# Mutating a minibinder against 23S rRNA pseudouridylate synthase B

The surface this binder covers is a loop and the strands beside it, where a few hydrophobic side chains sit among lysines, an arginine and an aspartate. It belongs to 23S rRNA pseudouridylate synthase B from Enterobacterales, and the sequence used may be just one domain. Every structure and binding outcome here is predicted by computer, not measured.

Target sequence: MSDKSQRTEKLQKILARSGHGSRREIEGYLQEGRISIDGVKAKLGDRIDANSTAKIRLDGRILSIREAQKRCLSSVSLLQARR

Starting binder, 92 residues: GPMSEEEELAELERDMDNSENNAEDIAKTLMLRQVERQMRNVRIDRNERAELRRRATSPEVIRRLDRLGRRIEAQLRRLERLRVLARAKAAQ

Here is the predicted structure of the unmutated complex.
């Protein structure tokens, strides 16, 4: 049921790679409580699943992580051997 | 290049600093979803510490990993206590 062997990454890393600021700026947003995952305030150190449909918001506005998800899906495809 | 074992260890130690600080805030709100998220984060750190502990060669890194392992288990016990409180609050 909860079979999630997919990669998780730190939220600040994903947001920085998706162009939403430097890691320091994003850490500041997290410390100020301005970022949420599915309506629950995110904390510094929080992770998200690569396959998550989670909605990430900064001050209520949805942040796109499409580029980070593309890279993550590509890595998962390379790492998984098909049976 | 690849992260050294000391760099990997420092990241895990920083994760535990964040977890402990987050738990202080969570104790004030007692939101079950926040507690459960922190528990998942700490379990991931526990697994990564165990993997690094198997590979580590530096005696100093090994000592710090053994201390970190005890720290992680203490944090999981704290989060379990917070989960009990958060479940009780949600049932009101």
């Amino acid at each position: 049921m909860s079979d999630k062997s997919q990669r998780t990454e730190k939220l600040q890393k994903i947001l920085a790679r998706s162009g939403h600021g430097s890691r320091r700026e994003i850490e500041g947003y997290l410390q100020e409580g301005r970022i949420s995952i599915d309506g629950v305030k995110a904390k510094l150190g929080d992770r998200i699943d690569a396959n998550s449909t989670a909605k990430i918001r900064l001050d209520g506005r949805i942040l796109s992580i499409r580029e980070a998800q593309k890279r993550c899906l590509s890595s998962v495809s390379l790492l998984q051997a098909r049976r | 290049g690849p992260m050294s074992e000391e760099e990997e260890l420092a990241e895990l130690e920083r994760d535990m600093d964040n977890s402990e600080n987050n738990a202080e805030d969570i104790a004030k709100t007692l939101m079950l979803r926040q507690v459960e998220r922190q528990m998942r984060n700490v379990r991931i750190d526990r697994n990564e510490r165990a993997e690094l502990r198997r590979r580590a060669t530096s005696p100093e890194v090994i000592r710090r990993l053994d201390r970190l392992g005890r720290r992680i288990e203490a944090q999981l016990r704290r989060l379990e206590r917070l989960r009990v409180l958060a479940r009780a609050k949600a049932a009101q």

The binder's first helix lies against target K10, K43, L44 and R47, while its second meets I37, V40, K41, D46 and R47. Each round mutates the running best, initially the starting design.

## Round 1: N18V/D25Q/Q34L/N41Y

Binder N18 rests against target L44, and D25 forms a salt bridge with target K43. Binder Q34 touches target V40 and hydrogen-bonds to the K41 backbone, while N41 hydrogen-bonds to target D46.

The N18V/D25Q/Q34L/N41Y substitutions sharply reduce predicted affinity and are dropped. No reliable pose emerges. Removing a charge and two hydrogen-bonding side chains may be too much, but no single mutation can be blamed.

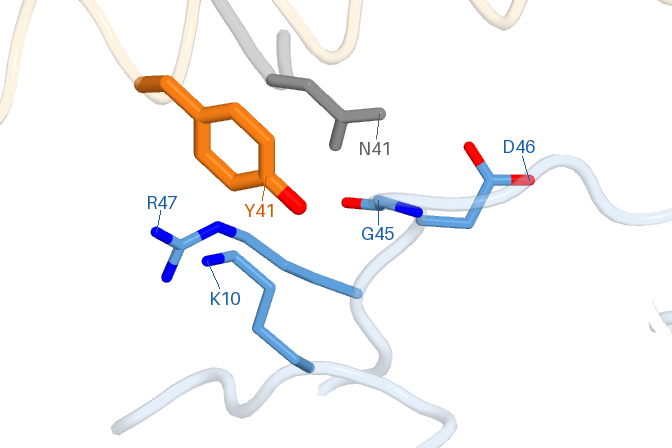
N41Y laid onto the earlier pose, with the old side chain gray, the new one orange and target K10, G45, D46 and R47 blue. The close-ups each come from a single predicted structure, whose polar contacts are dashed; only those that persist from model to model count as bonds in the text.

## Round 2: Q34E/Q38N

Binder Q34 meets target V40 and the K41 backbone, and Q38 hydrogen-bonds to target D46.

Carrying Q34E/Q38N, the binder is predicted to underperform the running best badly, so both are discarded. Its placement is uncertain. Glutamate cannot donate a hydrogen bond as glutamine does, and the shorter asparagine may fall short of D46.

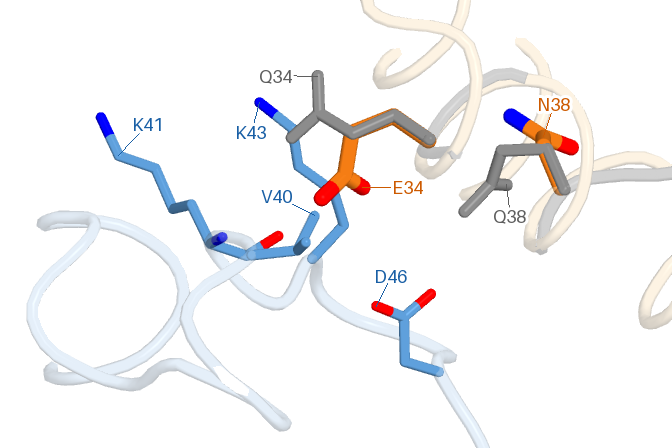
Q34E/Q38N laid onto the earlier pose, near target V40, K41, K43 and D46.

## Round 3: R33K/Q34E

Binder R33 and Q34 both lean on target V40, with Q34 also reaching the K41 backbone.

With R33K/Q34E in place, the modelled binder holds the target more loosely, and neither is kept. Again there is no dependable pose. Q34E is common to two losses, suggesting that the amide matters, though it is never tested alone.

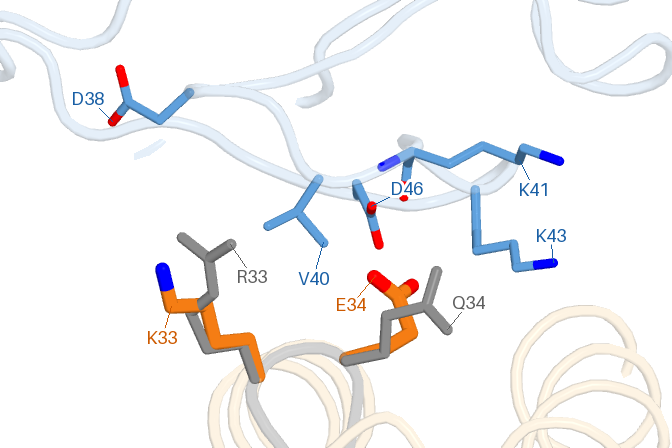
R33K/Q34E laid onto the earlier pose, near target D38, V40, K41, K43 and D46.

## Round 4: Q34D/R37F/E48S/E73A

Beside Q34, binder R37 touches target I37, V40 and D46, hydrogen-bonds to the K41 backbone and forms a salt bridge with D46. Binder E48 pairs with target R47, while E73, on the third helix, has no steady contact.

If Q34D/R37F/E48S/E73A is made, the binder is expected to bind far worse, so the set is rejected. The pose is unresolved, plausibly because neither phenylalanine nor serine can maintain a salt bridge.

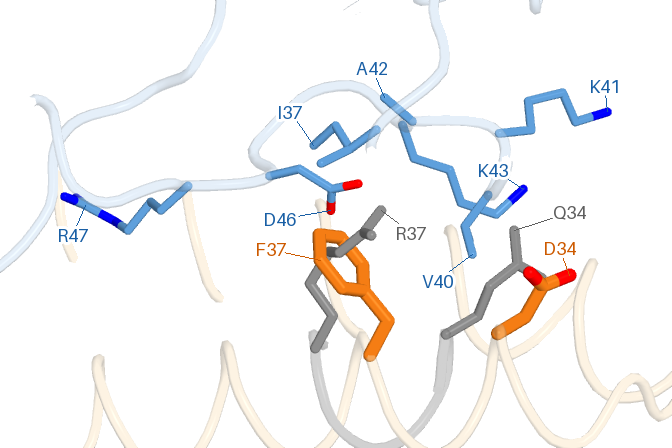
R37F and Q34D with target I37, V40, K41, A42, K43, D46 and R47.

## Round 5: N18Y/R37A

Binder N18 sits against target L44, and R37 spans target I37, V40, K41 and D46.

Introduced together, N18Y/R37A severely impairs predicted binding and is left behind. The binder finds no convincing position. Alanine gives up arginine's reach and charge, a likely cost, although the bulky tyrosine could also be responsible.

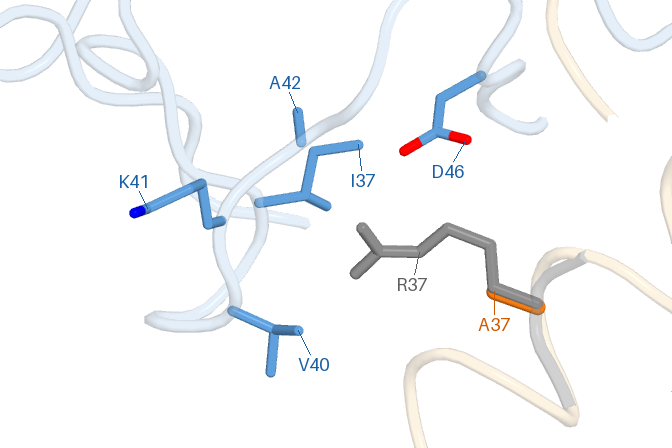
R37A laid onto the earlier pose, near target I37, V40, K41, A42 and D46.

## Round 6: N41S

Binder N41, on the second helix, hydrogen-bonds to target D46.

For N41S, computed binding is stronger than that of the running best, and this variant takes over. Serine hydrogen-bonds to target R47 and the G45 backbone instead. Its short side chain probably fits closer to the loop, where glycine leaves the backbone accessible.

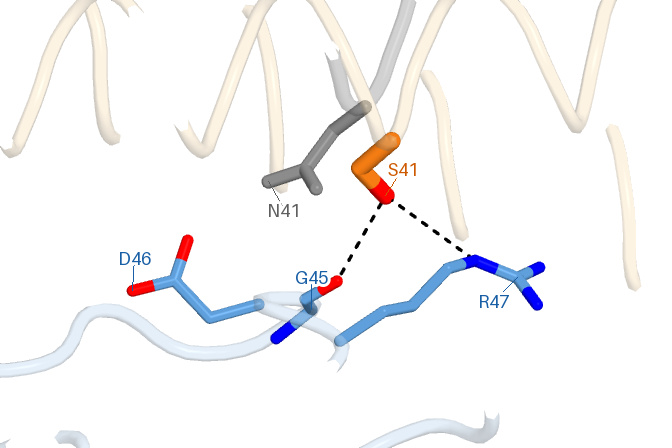
N41S with target G45, D46 and R47.

## Round 7: I44T

Binder I44 now rests against target T8 and R47.

The I44T substitution lowers predicted affinity, so isoleucine stays. Threonine keeps the R47 contact but loses T8. The smaller side chain presumably covers less surface, which is costly in this version of the binder.

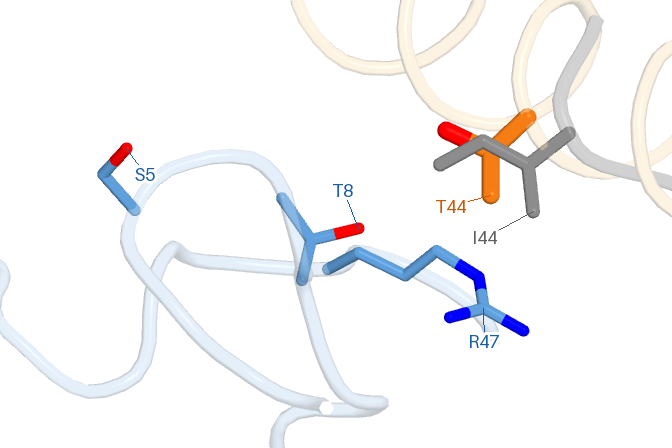
I44T with target S5, T8 and R47.

## Round 8: R40L/R77E

Neither binder R40, on the second helix, nor R77, on the third, touches the target consistently.

The binder carrying R40L/R77E falls far short of the running best in predicted binding, and the pair is set aside. No trustworthy pose results. Neither arginine had a steady contact to lose, so the contacts offer no explanation.

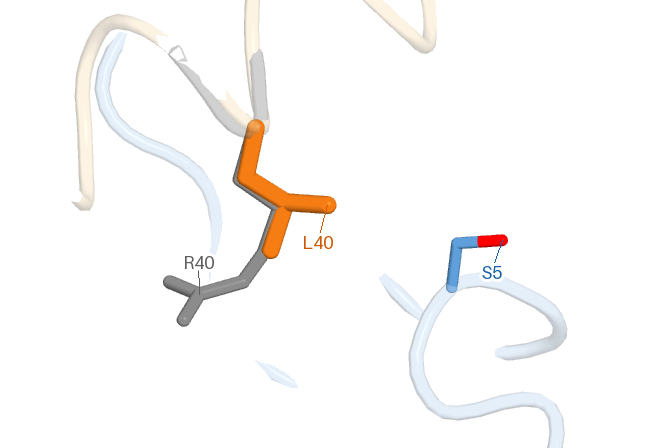
R40L laid onto the earlier pose, near target S5.

## Round 9: S19A

Binder S19, on the first helix, has no lasting contact with the target.

Once S19A is made, the binder is predicted to bind much more loosely, and serine is retained. The pose becomes uncertain, a large effect for one hydroxyl group and one the contacts cannot account for.

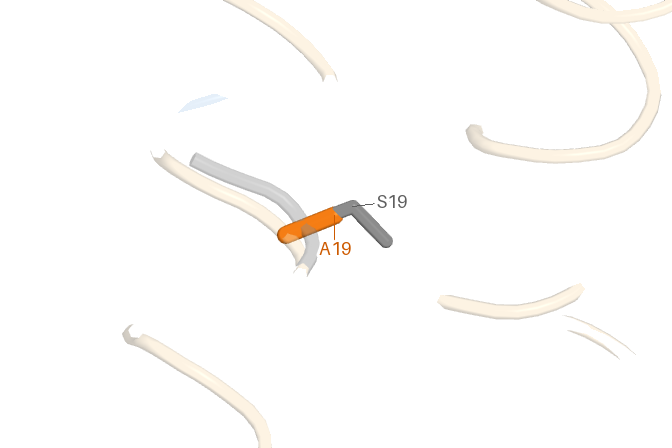
S19A, with no target residue close enough to draw.

## Round 10: R33E/R77E

Binder R33 lies against target V40, while R77 has no steady contact.

If R33E/R77E is made, the binder is expected to bind better, and it becomes the running best. E33 still touches V40, and E77 gains no contact. A more negative binder may suit this basic surface, but charge cannot be the whole story, since round 8 also included R77E.

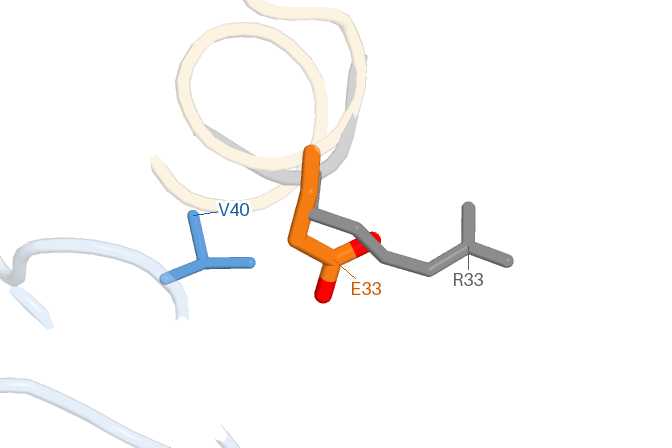
R33E with target V40.

## Round 11: I44T/E73A

Binder I44 contacts target T8 and R47, and E73 has no regular partner on the target.

In this binder, I44T/E73A has little effect on predicted binding, so the running best stands. T44 touches only R47, A73 makes no steady contact, and binder D45 loses its salt bridge to R47. Threonine's earlier cost is not apparent, perhaps owing to E73A or the changes kept in round 10.

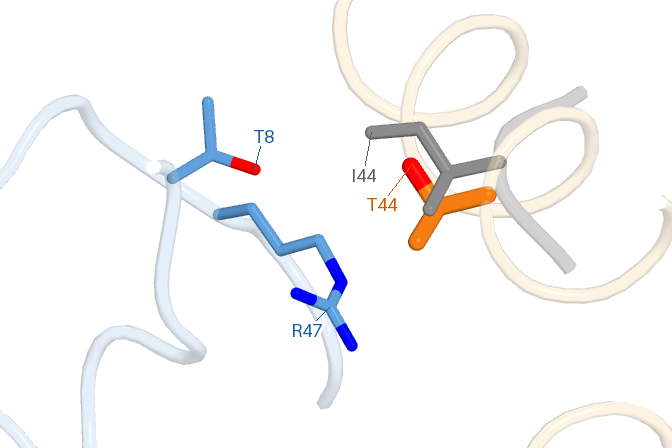
I44T with target T8 and R47.

## Round 12: E20H/M31S/R40L/I44T

Binder E20 and R40 lack steady contacts. M31, in a binder loop, rests on target V40, and I44 meets target T8 and R47.

The E20H/M31S/R40L/I44T variant shows stronger computed binding than the running best, and all four mutations carry forward. H20 has no steady contact, S31 only grazes V40, L40 brushes T8 and R47, and T44 lies against R47. Binder Q38 loses its hydrogen bond to target D46, and D45 its salt bridge to R47.

These contacts do not explain the gain. Leucine may help by removing a positive charge near R47, but it also featured in round 8's loss, and no mutation here can be credited alone.

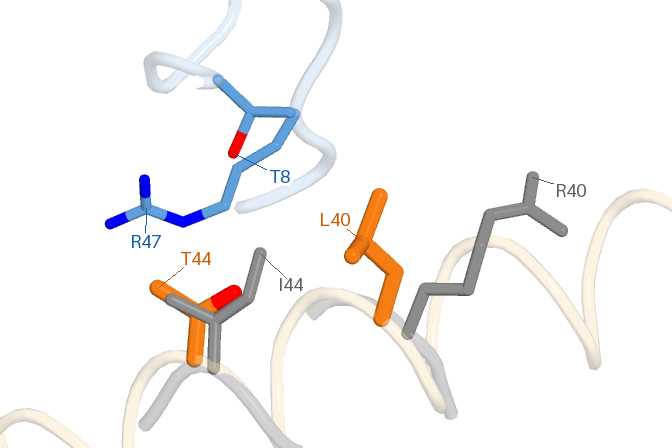
I44T and R40L with target T8 and R47.

## Round 13: G1P/S19A

Neither G1, at the binder's tip, nor binder S19 contacts the target steadily.

The G1P/S19A substitutions are roughly neutral for predicted affinity and are not kept. Neither new residue gains a contact, though binder Q38 recovers its hydrogen bond to target D46. The penalty for S19A in round 9 apparently depends on the surrounding sequence.

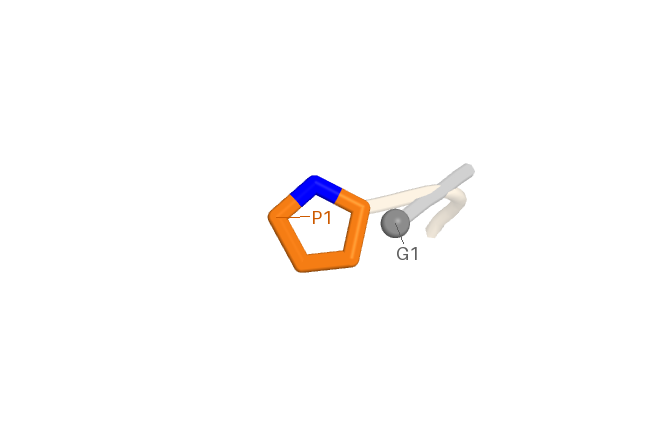
G1P, with no target residue close enough to draw.

## Round 14: L9V/D17T/S19A/D45N

Binder L9, D17 and S19 on the first helix have no stable target contacts, and by now neither does D45 on the second.

Carrying L9V/D17T/S19A/D45N, the binder about matches the running best in modelled binding and does not replace it. The new residues form no steady contacts, and binder Q38 again bonds to target D46. D45N is probably tolerated because its salt bridge was already gone.

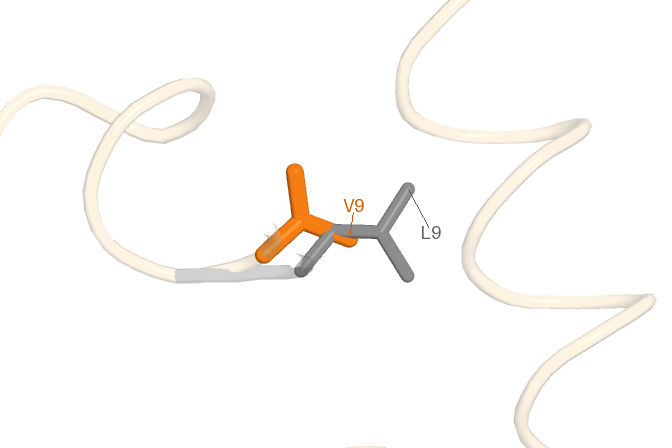
L9V, with no target residue close enough to draw.

## Round 15: E33K/Q34D/R37Y/L76F

Binder E33 and Q34 touch target V40, and Q34 bonds to the K41 backbone. Binder R37 now hydrogen-bonds to the backbones of target I37 and V40, lying against both residues and D46. Binder L76 has no steady contact.

With E33K/Q34D/R37Y/L76F in place, predicted binding is far looser, and the set is discarded. No pose can be trusted. Aspartate and tyrosine seem unlikely to reproduce the backbone hydrogen bonds, and E33K returns positive charge to a basic surface.

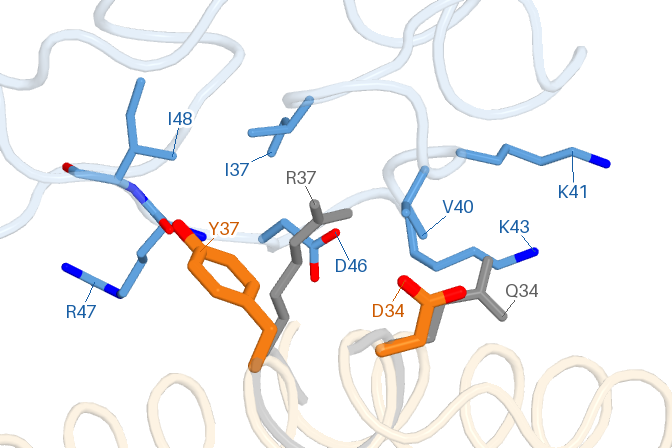
R37Y and Q34D laid onto the earlier pose, near target I37, V40, K41, K43, D46, R47 and I48.

## Round 16: N22Q/L40Y

Binder N22 touches target K43 and hydrogen-bonds to the L44 backbone, while binder L40 lightly contacts target T8 and R47.

If N22Q/L40Y is made, the binder is expected to bind far worse, so neither is adopted. Q22 touches L44 without the backbone bond, while Y40 hydrogen-bonds to T8 and rests on R47. The pose shifts, separating binder E33 and Q34 from target V40, and binder E11 trades its salt bridge with target K10 for contact with R23. Binder R14 meets target E27 but also nears the like-charged R24. Either larger side chain could be pushing the binder out of place.

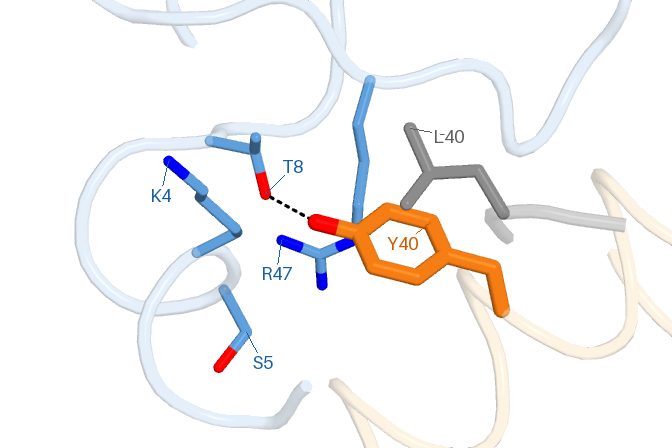
L40Y with target K4, S5, T8 and R47.

## What this target wants from a binder

The overall best is the round 12 design, carrying E20H/M31S/R33E/R40L/N41S/I44T/R77E. It is predicted to bind far better than the start, with a confidently modelled interface.

Final sequence: GPMSEEEELAELERDMDNSHNNAEDIAKTLSLEQVERQMLSVRTDRNERAELRRRATSPEVIRRLDRLGRRIEAQLERLERLRVLARAKAAQ

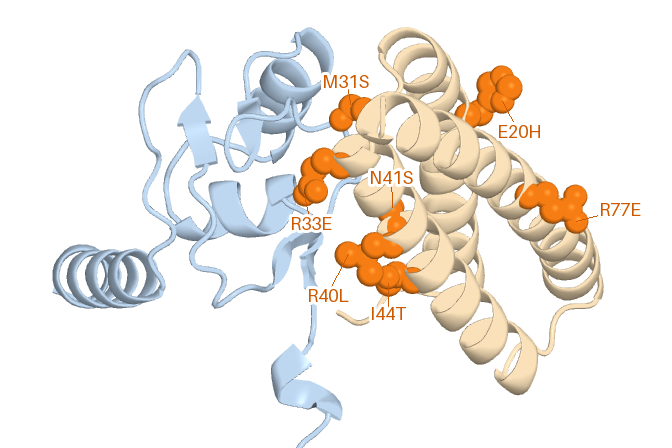
The final complex, with the target pale blue, the binder pale orange and side chains that differ from the start as orange spheres.

The predictions favor side chains that hydrogen-bond to the target's exposed backbone: binder N22 to L44, Q34 to K41, R37 to I37 and V40, and a small serine at binder position 41 to G45. Only the serine's benefit is isolated. Every variant replacing Q34 or R37 fares worse, though always alongside other mutations.

Around this center, the modelled interface pairs acidic binder residues with basic target ones: E11 and D15 with K10, D25 with K43, and E48 with R47. Binder N18, E33 and T44 add packing against target L44, V40 and R47 respectively.

The predictions argue against losing the amide at binder position 34 or the arginine at 37, and against enlarging positions 22 and 40 together. They also caution against carrying a verdict from one design to another, since S19A, R40L, I44T and R77E each appear in variants with different outcomes.